# Interface edits in a minibinder against a NUDIX hydrolase

The target, a NUDIX hydrolase from a Dehalococcoidia bacterium: MRHGSWSSENSRHMDYLYGMRDRATAVVWRDGLLLLVRDRGFRQFSLPGGGLREGETAEEAVARELEEETGLSTVSVSPLPQCETSDIYNTYLVFEVQTAGTLHIDPGELSAARWWDGREAVPLFGYVARVLARLHWPK

The starting 78-residue minibinder: MSRLEELRELLRTQPEGVDIREVLEIVAGMDEAEASRRGARKLETLRDRLFSQMSVDEVAESIDPEEFREALKEIAGI

The two are predicted to dock like this:
Amino acid sequence: MRHGSWSSENSRHMDYLYGMRDRATAVVWRDGLLLLVRDRGFRQFSLPGGGLREGETAEEAVARELEEETGLSTVSVSPLPQCETSDIYNTYLVFEVQTAGTLHIDPGELSAARWWDGREAVPLFGYVARVLARLHWPK
Amino acid sequence: MSRLEELRELLRTQPEGVDIREVLEIVAGMDEAEASRRGARKLETLRDRLFSQMSVDEVAESIDPEEFREALKEIAGI
């Protein structure tokens, strides 16, 4: 078995190409279901969100990204610091976002969006699994 | 040659599928201003998903090849 050289070396190379950035990341609940999105070009589901613009707070960024991707209006934004996680490119700043309105994805951005029960098997980006491990599902 | 021109050349010379490592290097060095106006947002999202992976193998597993190619074309303005 080849010890870790591929994974570790590749991670270091990617990290070298980009510095860490903050990614505002949304946990959106509706009727006990979690909102997942899938970007065009990818097989795995992610949480809504994106990078901060210049002068933007993470709270502002998460609301903007959510509306742009899904059409949902933001009612409130609350930090979930226990869910914060990092990889070689992002620090994921996680927020619970209360929303209103009807889900309307932008097909130029997303290939899918779904309300997920946490039980159905779906492919997830690795950071999502780390967030879920620290997330308490509403009762 | 600009990163944009490199991406266009890669897409032209690799019609059956793209070399992931080459794509990562081109995209990593690309300025959002180099991408088309429509493609700049795509580039941001694409880099977010690509560079958050731990390895080239993970990147390969995460992409939908046909849709991935279309996203690259949009970034390249073709």

The site combines charged and aromatic patches. On binder helix 3, R41 pairs with target E65, E68 and E109, D48 pairs with target R21 and R23, and L50 and F51 rest against target F42 and Y89, respectively. Binder residues 62 to 64 follow the target loop from G41 to R43.

All structures and binding changes here are computed from predicted interfaces, not measured. Each round edits the parent sequence, meaning the best design so far. Residues belong to the binder unless assigned to the target.

## Round 1

The edits are S to I at position 62, E to S at 67 and F to S at 68. S62 shares a backbone hydrogen bond with target R43, while E67 and F68 graze target G41. Predicted binding goes down. No reliable pose emerges, leaving the cause open.

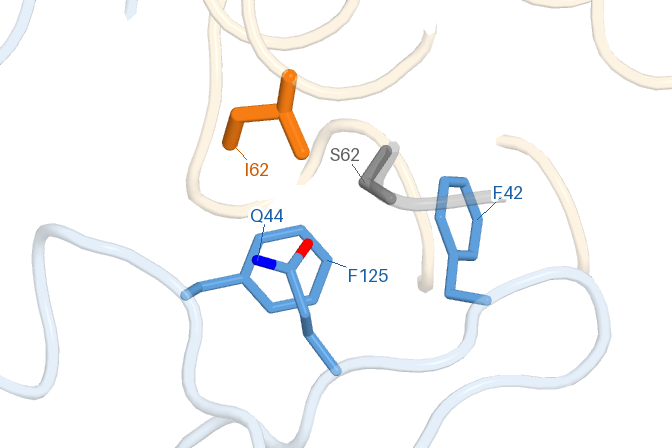
S to I at position 62, overlaid on the parent pose near target F42, Q44 and F125, with the old side chain gray, the new orange and target residues blue. Dashes in these pictures mark polar contacts in a single prediction; the description keeps to bonds found in a majority of the models.

## Round 2

This round changes D to N at position 48 and I to L at 63. D48 forms salt bridges with target R21 and R23, and I63 lies against target F42. The pair makes for a worse predicted binder. Its placement is uncertain, but losing the charge that faces the arginines is a plausible cost.

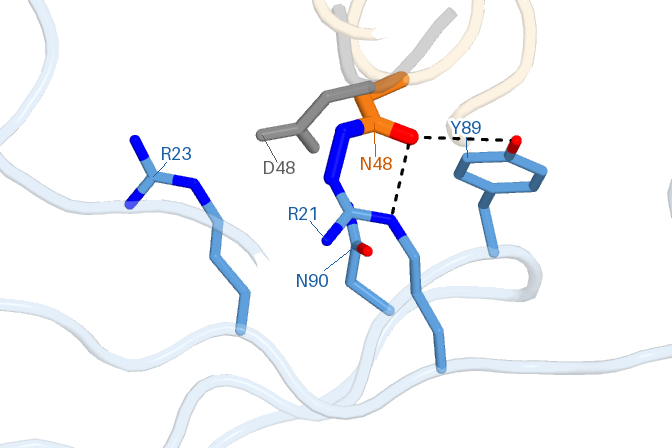
D to N at position 48, beside target R21, R23 and N90.

## Round 3

Q to V at position 53 accompanies S to W at 62. Loop residue Q53 contacts target F125, and S62 bonds to the backbone of target R43. The computed call: worse. Tryptophan might crowd the target loop, though no dependable pose supports this.

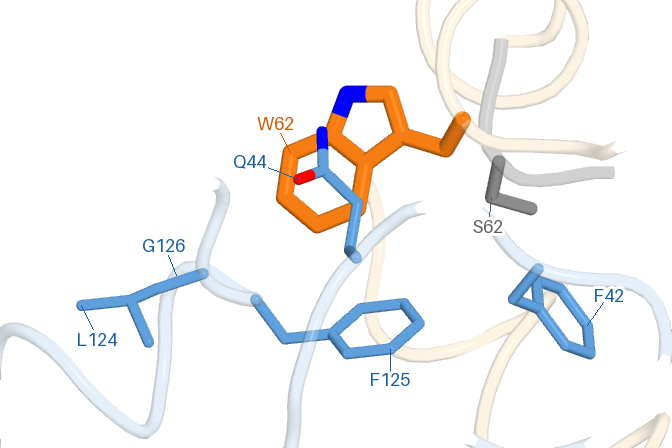
S to W at position 62, near target F42, Q44 and F125.

## Round 4

The edits are R to L at position 47 and E to D at 70. R47 hydrogen-bonds to target Y18, and E70 brushes target R40. Modeling suggests looser binding than for the parent sequence. The complex is unresolved, although leucine's inability to form side-chain hydrogen bonds may matter.

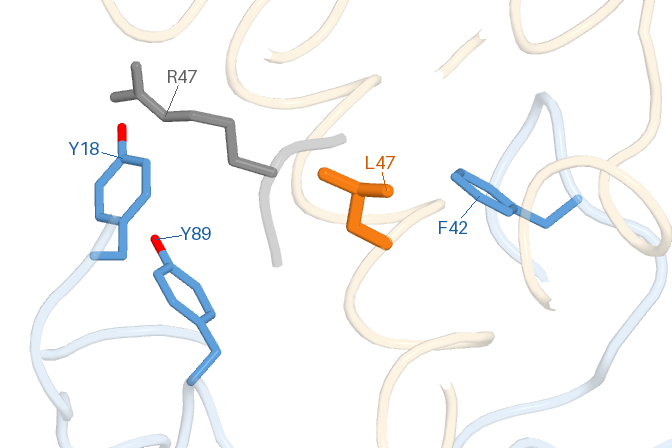
R to L at position 47, overlaid on the parent pose near target Y18 and Y89.

## Round 5

This round combines K to R at position 42, S to D at 55 and S to D at 62. K42 and S62 bond to the target backbone at G108 and R43, respectively, and S55 skims target S7 and N10. Together, the edits impair predicted binding. There are no trustworthy contacts to explain why.

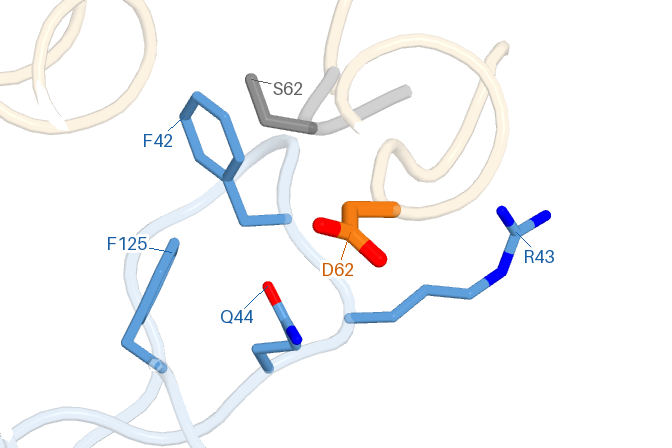
S to D at position 62, near target F42, R43 and Q44.

## Round 6

The edits are V to L at position 27, S to A at 52 and A to V at 71. V27 grazes target Y18, S52 lightly meets target D87, Y89 and Y92, and A71 has no stable contact. The prediction is a large improvement, and this becomes the parent sequence.

On helix 5, V71 now rests against target R40, plausibly covering the arginine's nonpolar stem. A52 keeps only light contacts, and L27 has no lasting ones. Elsewhere, R47 gains target Y89, while F51 leaves target M14 and Q53 leaves target F125. No single edit can take the credit.

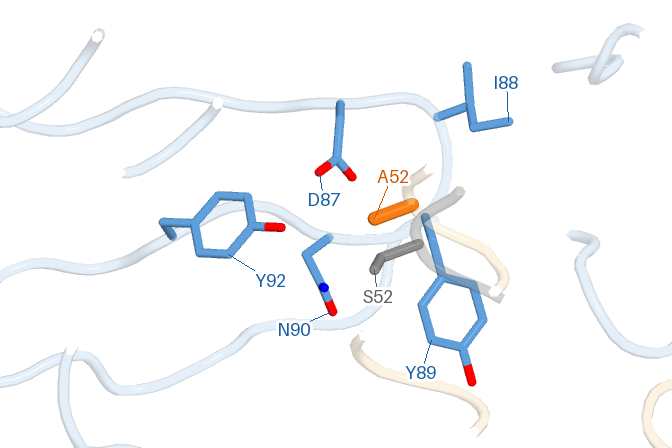
S to A at position 52, beside target D87, Y89 and Y92.

## Round 7

A to G at position 52 accompanies E to V at 67. A52 skims the target loop around Y89, and E67 hydrogen-bonds to the backbone of target G41. Predicted binding falls sharply. No reliable pose results, but valine's lack of a hydrogen-bonding side chain is a possible cause.

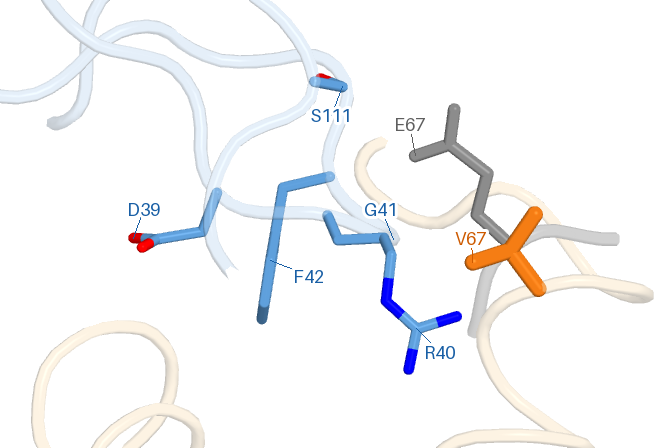
E to V at position 67, near target R40, G41 and F42.

## Round 8

The edits are R to I at position 47 and E to D at 70. R47 lies against target Y89, and E70 brushes target R40. They make for a much worse predicted binder.

Both replacements keep those contacts, but packing is lost between D48 and target R21 and between M54 and target I88, so the cost may be indirect. Round 4 also includes D70, so neither position is isolated.

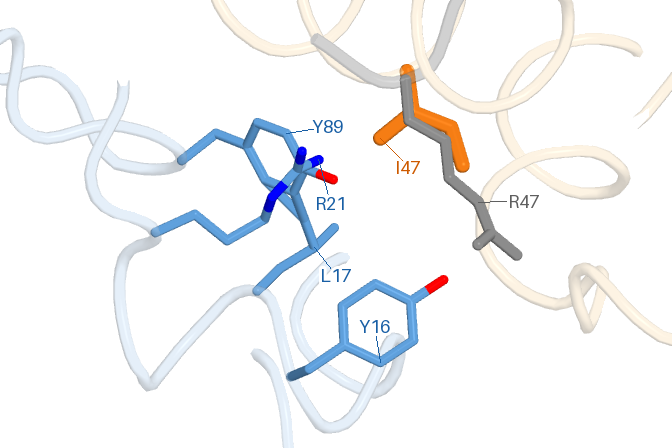
R to I at position 47, near target R21 and Y89.

## Round 9

This round changes A to K at position 28 and E to D at 74. A28 grazes target W6, and E74 forms a salt bridge with target R40. The computed call: far worse. D74 keeps the bridge, K28 has no steady partner, and F51 loses target W6. Disturbed packing around that tryptophan may contribute.

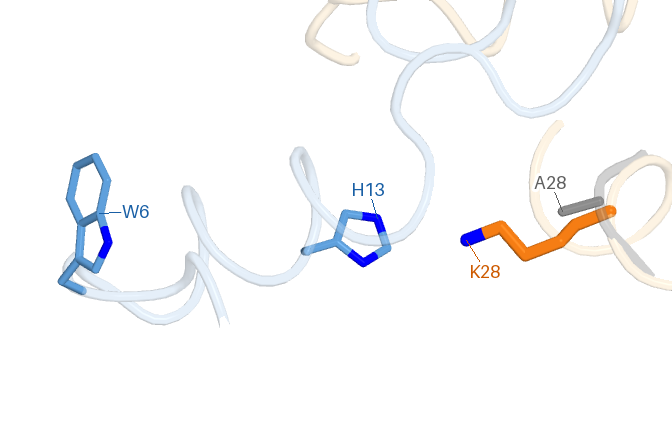
A to K at position 28, near target W6 and H13.

## Round 10

The edits are F to I at position 51, D to Q at 64 and F to I at 68. F51 contacts target W6 and Y89, while target G41 bonds to the D64 backbone and lies against F68. Modeling suggests much looser binding. The pose is uncertain, though isoleucine may replace the broad aromatic surfaces poorly.

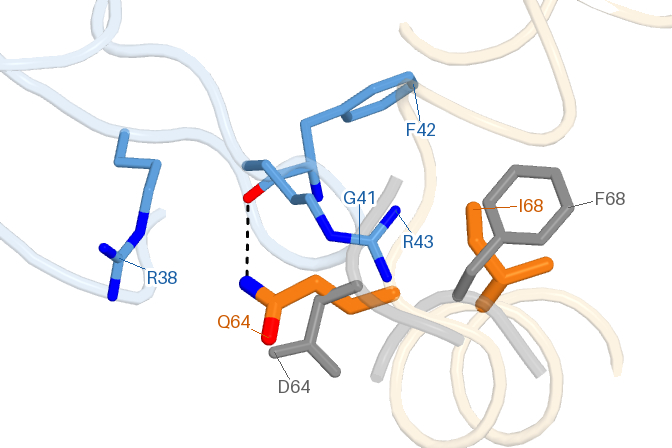
D to Q at position 64 and F to I at 68, around target G41, F42 and R43.

## Round 11

This round combines A to E at position 28, A to D at 52 and I to M at 63. A28 brushes target W6, A52 skims target D87 and its neighbors, and I63 engages target F42 and R43. These edits severely impair predicted binding. Repulsion between D52 and target D87 is conceivable, but there is no dependable pose to check.

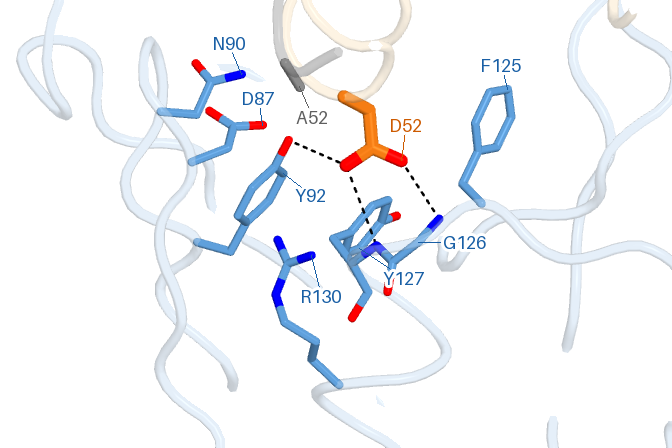
A to D at position 52, near target D87, N90 and Y92.

## Round 12

A to G at position 52 accompanies A to E at 60. A52 lightly meets the target loop around Y89, and A60, on helix 4, grazes target R43. The model indicates a probable improvement, and both edits carry forward.

G52 still skims that loop and E60 has no stable contact, while F51 loses target W6 and M54 loses target I88. These contacts do not explain the gain. Since G52 is tolerated here, V67 becomes the likelier liability in round 7.

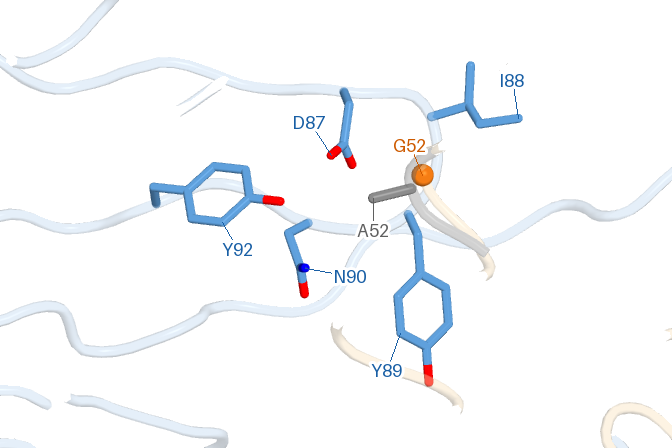
A to G at position 52, beside target D87, I88 and Y89.

## Round 13

The edits are D to L at position 48 and G to R at 52. D48 pairs with target R21 and R23 and hydrogen-bonds to target N90; G52 skims target D87 to Y89. Predicted binding drops steeply.

L48 retains only packing against target R21. R52 gains a hydrogen bond to target Y92, which probably cannot offset the lost salt bridges. Round 2 likewise suggests that charge matters at 48.

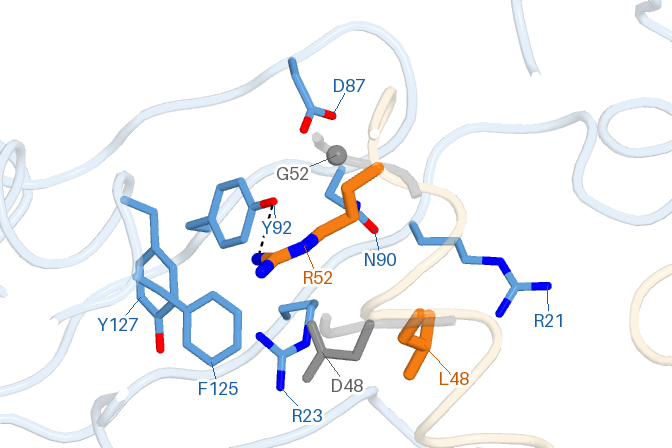
D to L at position 48 and G to R at 52, near target R21, R23 and Y92.

## Round 14

This round changes D to I at position 31 and E to R at 44. D31 has no steady partner, whereas E44 now forms a salt bridge with target R21. The result is a much worse predicted binder.

The pose shifts: I31 brushes target Y18, R44 finds no partner, and D48 loses its bridge to target R23. Reversing a charge beside the target's arginines is the likely problem.

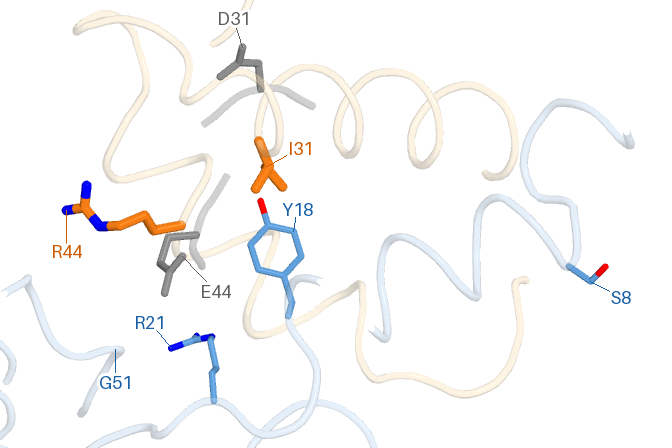
D to I at position 31 and E to R at 44, with target Y18 and R21.

## Round 15

R to K at position 3 accompanies I to V at 63. R3 has no lasting contact; I63 rests against target F42 and bonds through its backbone to target R43. The computed call: essentially no difference, so the parent sequence stays. K3 remains unengaged and V63 preserves the contacts, suggesting that a smaller branched side chain suffices.

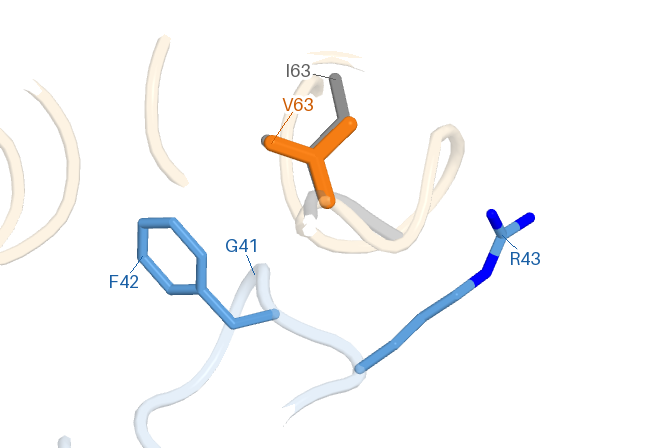
I to V at position 63, beside target F42 and R43.

## Round 16

The edits are R to N at position 49 and M to P at 54. R49 lies against target D39, F42, F125 and Y127, close to the like charge of target R23. M54 has no stable contact. The modeled complex suggests tighter binding, and both edits are kept.

N49 hydrogen-bonds to target D39 and still meets target F42 and F125, plausibly relieving repulsion while preserving the fit. P54 has no steady partner but may stiffen its loop. Their contributions cannot be separated.

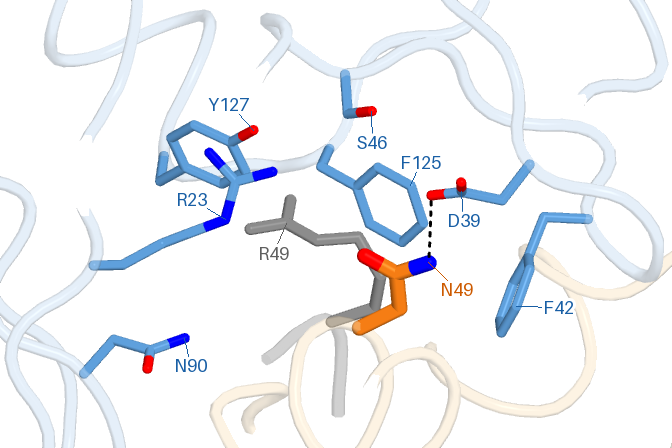
R to N at position 49, among target R23, D39, F42 and F125.

## Round 17

This round changes E to M at position 44 and I to S at 63. E44 pairs with target R21, and I63 contacts target F42. The edits greatly impair predicted binding. Neither replacement holds a contact, the binder shifts, and D48 loses its bridge to target R23. Lost charge pairing and lost hydrophobic packing may both contribute.

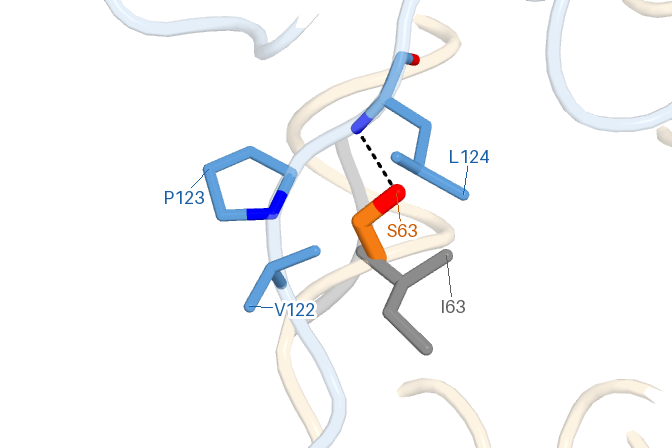
I to S at position 63, with the old binder overlaid on the new pose near target V122, P123 and L124.

## Round 18

The edits are A to E at position 28 and D to T at 64. A28 now has no stable contact, and D64 shares a backbone hydrogen bond with target G41. The prediction is a large impairment. No reliable pose emerges; threonine might distort the binder loop, but E28 could also be responsible.

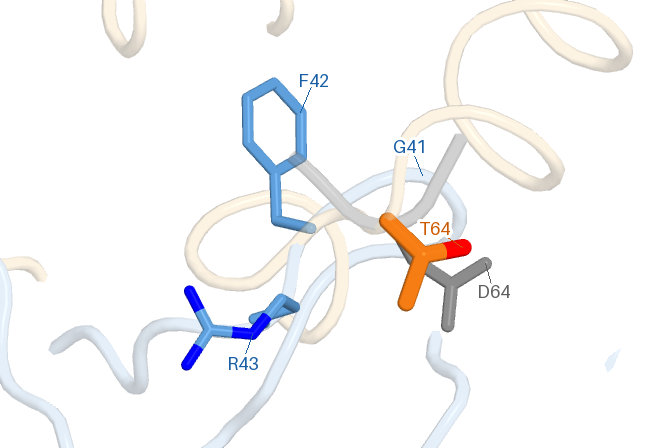
D to T at position 64, overlaid on the parent pose near target G41, F42 and R43.

## What the predictions favor

The best design carries the edits of rounds 6, 12 and 16, has a confidently modeled interface, and is predicted to bind far better than the start.

Its sequence: MSRLEELRELLRTQPEGVDIREVLEILAGMDEAEASRRGARKLETLRDNLFGQPSVDEVEESIDPEEFREVLKEIAGI

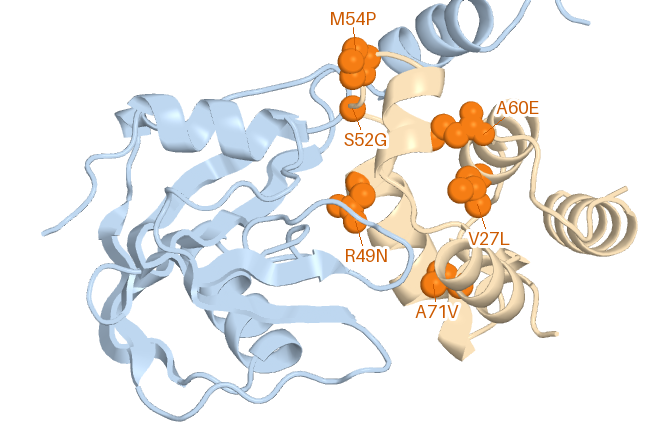
The final complex, with the target pale blue, the binder pale orange and side chains that differ from the start as orange spheres.

The predictions favor a helix 3 that matches the target's charges: R41 toward target E65, E68 and E109, and acidic residues at 44 and 48 toward the patch formed by target R21 and R23. Neutral, polar N49 fits beside target D39, with a small residue at 52.

Hydrophobic L46, L50 and isoleucine or valine at 63 cover target F42. R47 and aromatic F51 meet target Y89, while L24 and V56 meet target W6. The target loop from R40 to R43 is held by backbone bonds from S62 and D64, a hydrogen bond from E67, packing from F68 and V71, and a salt bridge from E74.

Because every round combines edits, advice on single positions is inference. The predictions argue against removing the acids at 44 and 48, placing charge at 28 or 52, making 47 aliphatic or 63 polar, and replacing S62, D64, E67 or F68.